# Minibinder mutations against a GNAT-family N-acetylglutamate synthase

The target was a GNAT-family N-acetylglutamate synthase from Thermoactinomycetaceae.

Target sequence: MFTVRRAIPEDREAILQLLQQAGVSEKGVDRHLGNFLLVEEPLEGRKVGTAGLEIHGDRGLLRSFIMERNAWNAKTGMELIAVVLSFVQRLELKEIYLLTGVSPKIFECFGFQPVKWEELPGEIRDSVDDRVKESAAVPMVYRRIGREIT

Starting binder sequence: NEKDWGFKVVPEPDGNTYTIYGKFGKNKYKFKHVKTFDEETNELITTITRSEYDKDDNLIDSRVIIYREPQ

Folding the sequences together gives this model.
């Protein structure tokens, strides 16, 4: 049972600590800080997870899906994805991309589909940390379709 | 697309509710999203209910996630 909210400037250090503990790139965090989410545990409001969005025109890049190790599992992963989709629904983005080092199956459950690196828009590809580009991460896309969330 | 397996979005007529259906492993999942406005805090609240069903359609787990954002 977690509460999720938008990040404010005072959350910067907490977000960076979560990224550092998870070994995740900090590239672009300051530029996109207001589009990060914080996951807070219900009892003491401790920050136990985050997820970020980079907006590039009418496209987005989802990044930094992080929960503390003891909270991370398939169920909490799906819950965080569901929250992120609610967040991005309001932005009317044409396409949403992500790169995953974990099984693509969890994202496919929500309508993401694998794509090739060559299919990433240039502005999305250029924002990705070089370490991720050289990893086994799988690019994925979610495209808005006529009768989907509007 | 609108096929059966993993992704189906079903909006409700009130404009504030939609449900996402999916399968993961042997189980089925339903994520009901309900948007409300909290006038006291001036926040848009999305209440997400995850329901998990086994292969025989028995409800085996349910969990609520609250998403808050400024208007």
């Amino acid at each position: 049972m977690f509460t999720v909210r938008r990040a404010i400037p005072e959350d910067r250090e907490a977000i960076l600590q979560l990224l550092q503990q998870a070994g995740v790139s900090e590239k672009g965090v300051d530029r996109h800080l207001g589009n990060f989410l914080l996951v807070e545990e219900p009892l003491e409001g401790r920050k136990v997870g985050t997820a970020g969005l980079e907006i590039h025109g009418d496209r987005g890049l989802l990044r930094s899906f992080i929960m503390e190790r003891n909270a991370w599992n398939a169920k909490t992963g799906m819950e965080l994805i569901a929250v992120v989709l609610s967040f991005v629904q309001r932005l009317e983005l044409k396409e949403i991309y992500l790169l995953t080092g974990v099984s693509p199956k969890i994202f496919e459950c929500f309508g993401f589909q694998p794509v090739k690196w060559e299919e990433l828009p240039g502005e999305i590809r250029d924002s990705v940390d070089d370490r991720v580009k050289e990893s086994a991460a799988v690019p994925m896309v979610y495209r808005r379709i006529g009768r989907e969330i509007t | 697309n609108e096929k059966d397996w993993g992704f189906k979005v079903v909006p409700e007529p009130d404009g504030n509710t939609y449900t996402i259906y999916g399968k993961f492993g042997k189980n089925k999942y339903k994520f009901k999203h309900v948007k409300t406005f909290d006038e006291e805090t001036n926040e848009l609240i999305t209440t997400i209910t995850r329901s998990e069903y086994d292969k025989d359609d028995n409800l085996i787990d349910s969990r609520v996630i609250i998403y808050r954002e400024p208007q």

All structures and effects on binding described here were computed predictions, not measurements.

## Trial 1: F31A/I65F/I66L

The binder mutations F31A/I65F/I66L were strongly disfavored by the calculation relative to the starting design, which remained the template. Binder F31, on strand 2, had rested against target M78, E79, A82 and F110. On strand 4, I65 had touched target E79, and I66 had formed backbone hydrogen bonds with target F2 and V4. The mutant could not be placed reliably. Losing the F31 ring plausibly hurt, but it was not tested alone.

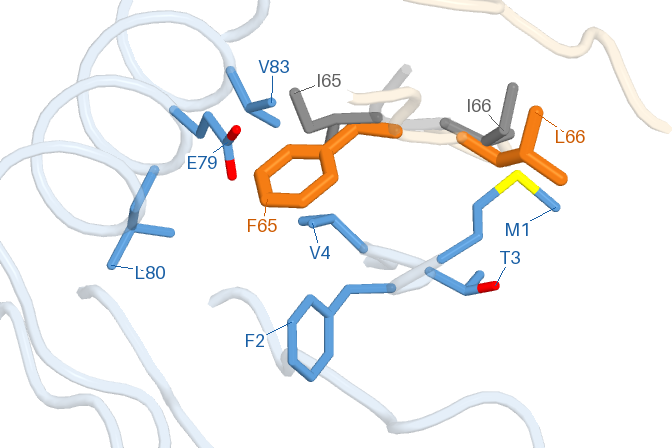
I65F and I66L near target F2, V4 and E79, with old side chains in gray, new ones in orange and target residues in blue. These views use one predicted model apiece and draw its polar contacts as dashes; the text counts only contacts that most of the models share.

## Trial 2: E2G/Y29A/I48L

E2G/Y29A/I48L was expected to be a much weaker binder and was dropped. Binder E2 had no lasting target contact, whereas Y29 on strand 2 had covered target M78, and I48 on strand 3 had met target A82 and V83. No dependable complex emerged. Removing the ring or rebranching the isoleucine may have spoiled the fit against this target helix.

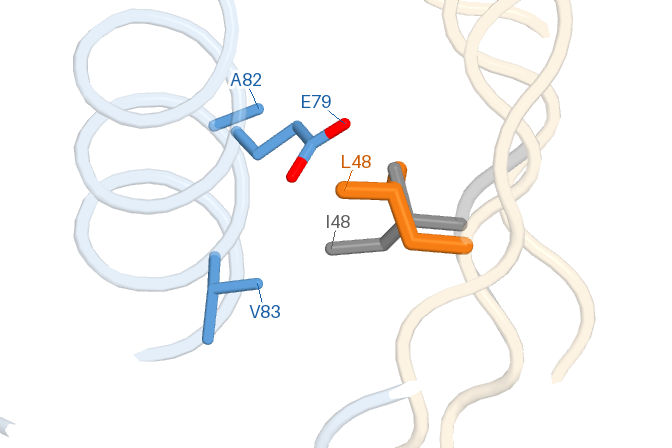
I48L beside target E79, A82 and V83.

## Trial 3: N1E/E2Q/H33S

The calculation strongly disfavored N1E/E2Q/H33S, so the template stood. The first two binder residues had made no persistent contact, while H33 on strand 2 had hydrogen-bonded to the backbone of target A82. Serine may have been too short to replace it, but the mutant's position on the target was too uncertain to tell.

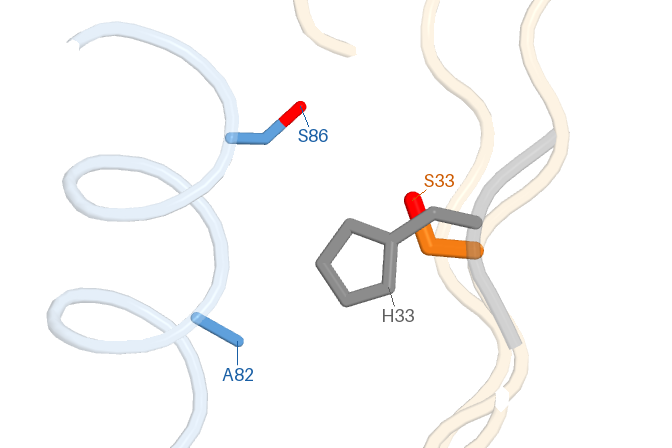
H33S beside target A82 and S86.

## Trial 4: H33F

H33F was expected to be a stronger binder and became the template. Phenylalanine gave up the hydrogen bond to target A82 and instead lay against A82 and S86, which binder Y67 now also touched. These small helix residues apparently left room for a flat, nonpolar ring, whose packing was worth more than the polar contact.

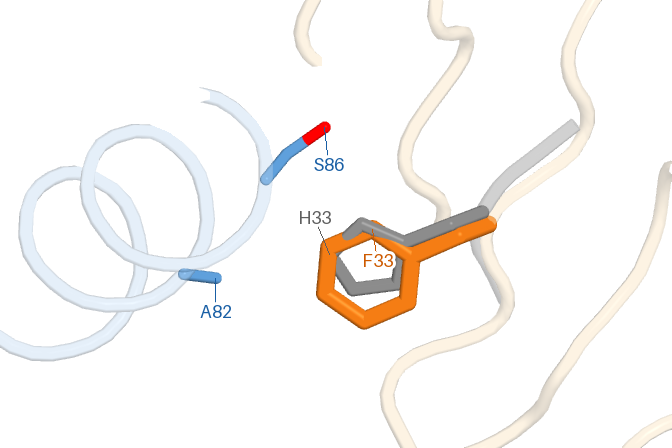
H33F beside target A82 and S86.

## Trial 5: F7K

F7K was favored by the calculation and carried forward. In a binder loop, F7 had leaned on target F110, G111 and Y142, whereas lysine only grazed target C109. Binder F33 and T46 also lost their contacts with target S86. The contacts did not explain the gain.

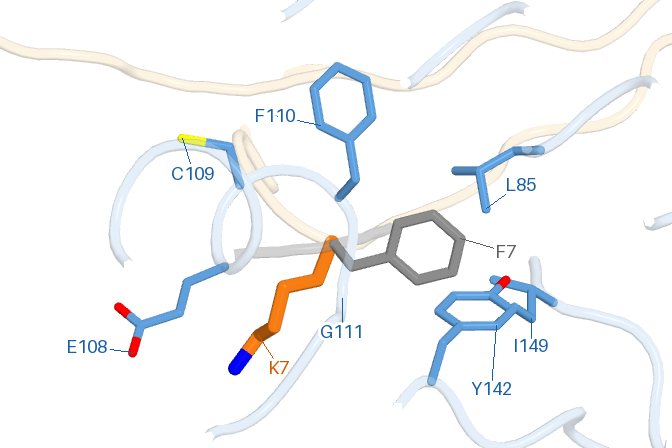
F7K near target C109, F110, G111 and Y142.

## Trial 6: R68K

With R68K, predicted binding was essentially unchanged, and the template kept its arginine. Both residues, on binder strand 4, made a backbone hydrogen bond to target V4, and lysine added contact with target T3. Pairing between strands uses main-chain atoms, which probably explains the tolerance of a similar side chain.

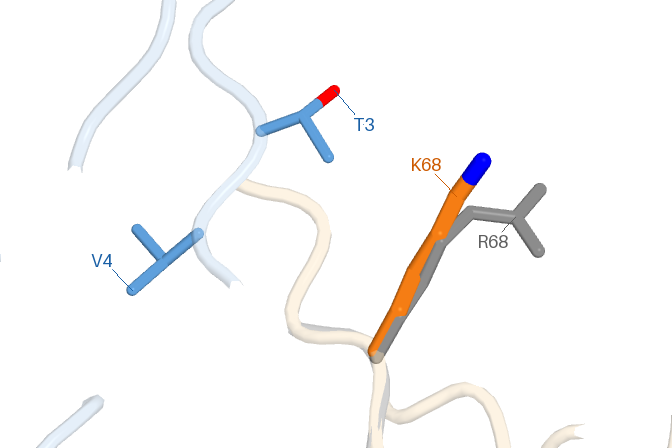
R68K beside target T3 and V4.

## Trial 7: K3D/G15D/G22A

The calculation favored K3D/G15D/G22A, and all three mutations entered the template. Binder loop positions 3 and 15 had no stable target contact before or after. On strand 1, the new A22 methyl group reached target C109, and binder F33 regained target S86. Filling space beside the nonpolar cysteine was a plausible benefit, though the aspartates may also have contributed.

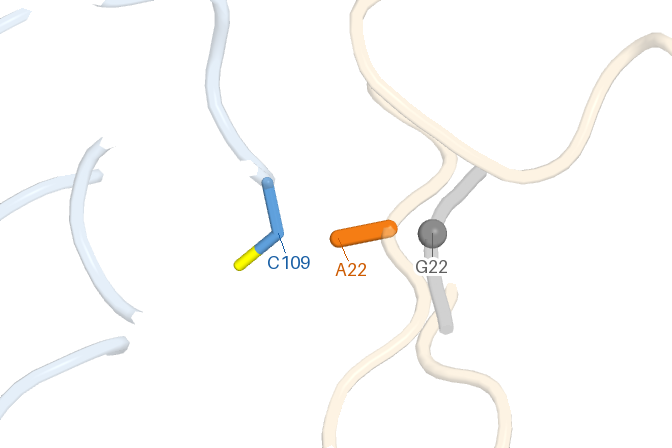
G22A beside target C109.

## Trial 8: K7E/R63H/E69D

K7E/R63H/E69D was expected to be a weaker binder and was not kept. On binder strand 4, R63 had formed a salt bridge with target E79. Histidine offered a hydrogen bond instead, probably a poorer match for the acid, and also touched target F2. Binder D69 retained the salt bridge to target R90 but packed less against it, and E7 lost the faint contact with target C109. No mutation could be singled out.

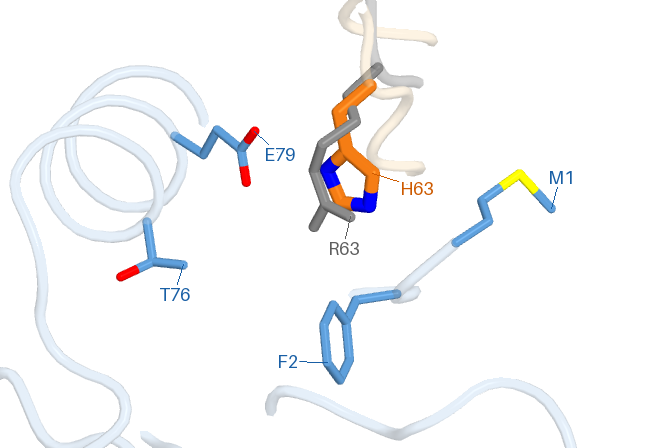
R63H near target F2 and E79.

## Trial 9: D61W

D61W was heavily disfavored by the calculation and discarded. Binder D61, on strand 4, had only brushed target K75 in this template, and tryptophan found no lasting partner. Binder F24 lost target A74, and I20 lost target F110. Replacing an acid near a lysine with a bulky ring may have shifted the binder, but the contacts did not fully account for so large a drop.

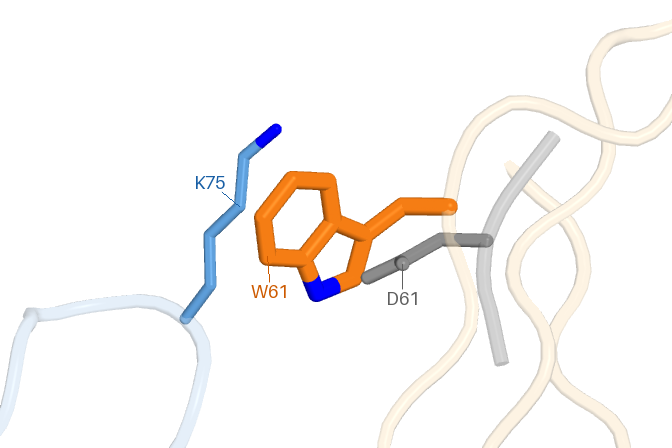
D61W near target K75.

## Trial 10: R50S

The calculation disfavored R50S, leaving the template as it was. From binder strand 3, R50 had lain against target K75 and formed a salt bridge with target E79. Serine kept only packing and a hydrogen bond with E79, and the salt bridge from binder E52 to K75 disappeared. Arginine's reach and charge pairing seemed to outweigh any repulsion from K75.

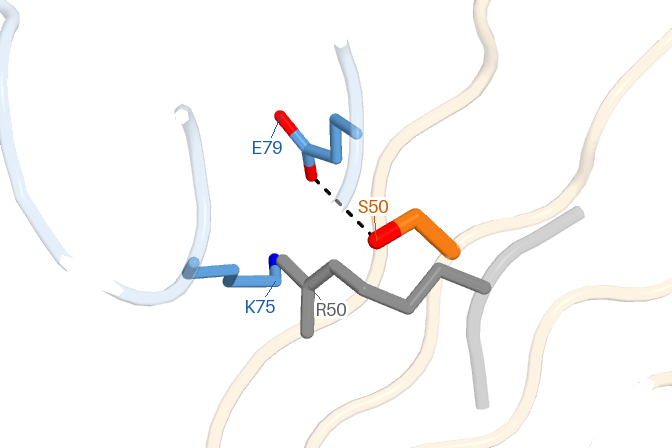
R50S beside target K75 and E79.

## Trial 11: A22V/Y67F/P70K

A22V/Y67F/P70K made little difference to the calculation and was not adopted. Binder V22 extended the contact with target C109 to F110. On strand 4, F67 kept the tyrosine's contacts with target V4, R5, L37, V83 and F87, suggesting that the ring mattered more than the hydroxyl. K70 lost the proline's contacts with target R6 and R90, while binder E69 gained a salt bridge to R6. Gains and losses may have canceled.

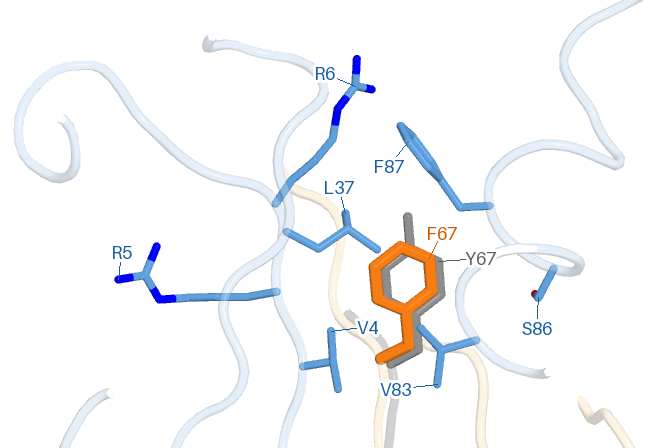
Y67F among target V4, R5, L37, V83 and F87.

## Trial 12: A22I/Y29H/R68K

Expected to be a stronger binder, A22I/Y29H/R68K became the template. Binder I22 reached both target C109 and F110, and H29 preserved the contact with target M78. K68 touched target T3 and extended the backbone pairing from target V4 to R6. The binder loop holding K8 and V9 also settled against target G111 and Y142.

Isoleucine may have filled the nonpolar patch better, but credit remained uncertain. Valine had reached the same residues in a combination with no net gain, and R68K alone had been neutral.

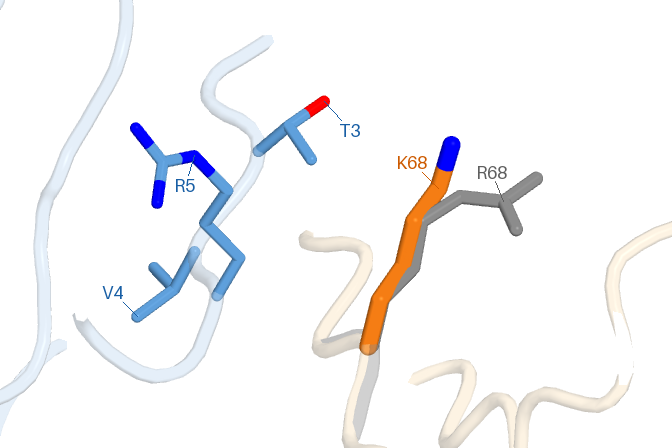
R68K beside target T3, V4 and R5.

## Trial 13: D15E/F24Q/F31Y

D15E/F24Q/F31Y was expected to be a far weaker binder and was set aside. Binder F24, on strand 1, had spanned target A74, M78, K105, I106 and C109, while glutamine touched only C109. Y31 kept the contacts of F31. E15 lost a backbone hydrogen bond that D15 had by then formed with target Q89, and the binder loop let go of target Y142 and R143. Exchanging a broadly packed ring for a polar amide was the likeliest cause, though it was not isolated.

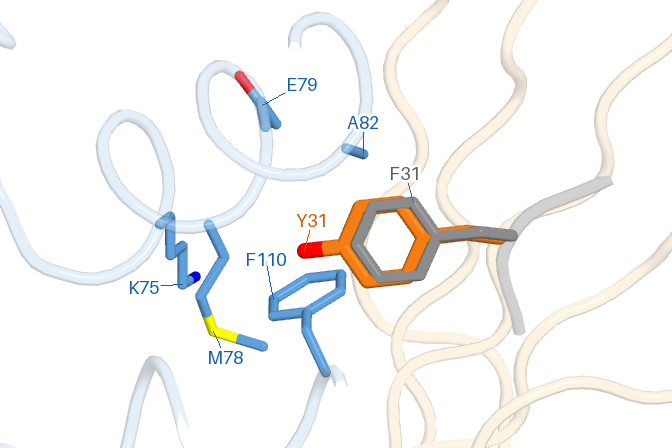
F31Y among target M78, E79, A82 and F110.

## Trial 14: I65T

I65T was disfavored by the calculation, so isoleucine stayed. Threonine traded contact with target E79 for target F2 and V83, and binder residues 8 to 10 lost contacts with target Y142, R143 and R144. The smaller, more polar side chain may have changed how strand 4 sat, with effects reaching the loop.

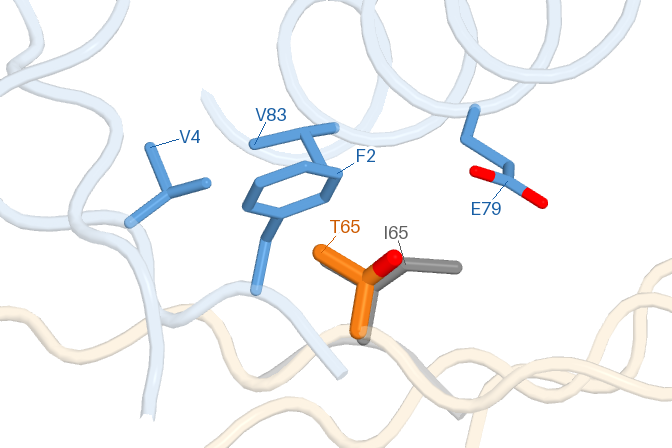
I65T near target F2, E79 and V83.

## Trial 15: F24L/V64W/Y67W

The calculation disfavored F24L/V64W/Y67W by a wide margin, and the template was retained. Binder L24 kept target M78, K105 and C109 but no longer reached A74 or I106. W64 touched target M1 just as valine had, and W67 exchanged target S86 for R5. The binder loop again lost target Y142 and R143. Leucine may have covered too little surface, or the tryptophans may have been too bulky.

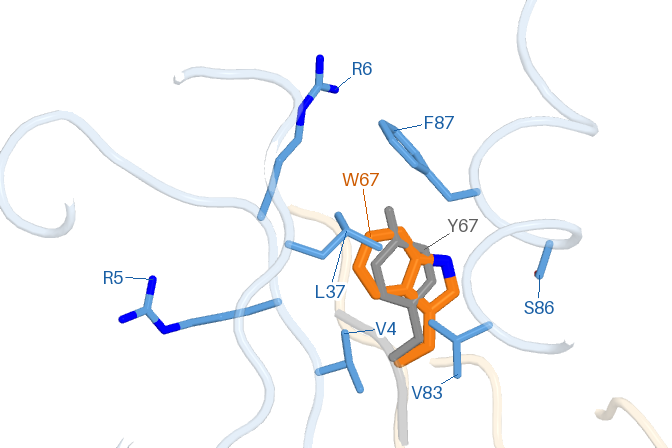
Y67W among target V4, R5, L37, V83, S86 and F87.

## Trial 16: E69R

E69R was expected to be a weaker binder and was not retained. Binder E69 had only skimmed target R6 and R90. Arginine put a positive charge close to R90, and binder K8 lost target G111, Y142 and R143. Repulsion was a reasonable explanation, even though the glutamate had made little direct contact.

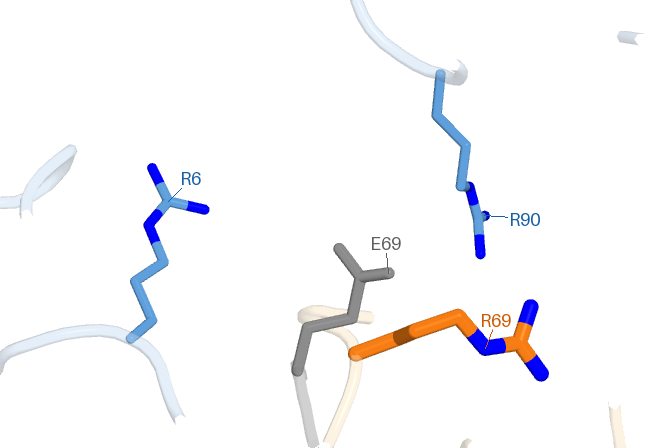
E69R near target R6 and R90.

## Final design

The best design came from trial 12 and carried K3D/F7K/G15D/G22I/Y29H/H33F/R68K relative to the start. It was expected to be a much stronger binder than the starting design, and its interface was predicted with confidence.

Final binder sequence: NEDDWGKKVVPEPDDNTYTIYIKFGKNKHKFKFVKTFDEETNELITTITRSEYDKDDNLIDSRVIIYKEPQ

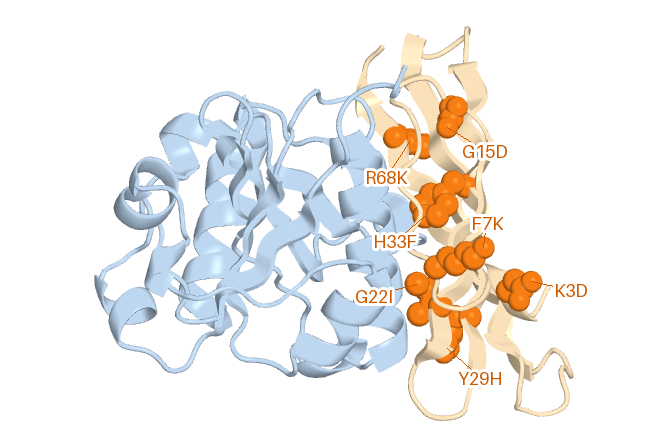
The final complex, with the target in pale blue, the binder in pale orange and side chains differing from the start as orange spheres.

## What the target wanted from a binder

The predictions favored nonpolar coverage of the target helices bearing M78, A82, V83 and C109. Binder F24, F31, F33 and I48 supplied it, with I22 beside target C109 and F110 and a ring at position 29 over target M78. Only the gain from F33 was isolated.

Along the target's first strand, the favored design paired its backbone through binder I66 and K68, kept isoleucine at 65, and set a tyrosine ring at 67 against target V4, L37, V83 and F87. Binder residues 8 to 10 met target Y142 through R144, and lysine was preferred to phenylalanine at position 7.

The calculation also favored complementary charges, with binder R50 and R63 facing target E79, and binder E52 and D61 facing target K75. It disfavored serine at 50, tryptophan at 61, threonine at 65 and arginine at 69, near target R90. Every combination that removed the ring at 24, 29, 31 or 33 was strongly disfavored as well.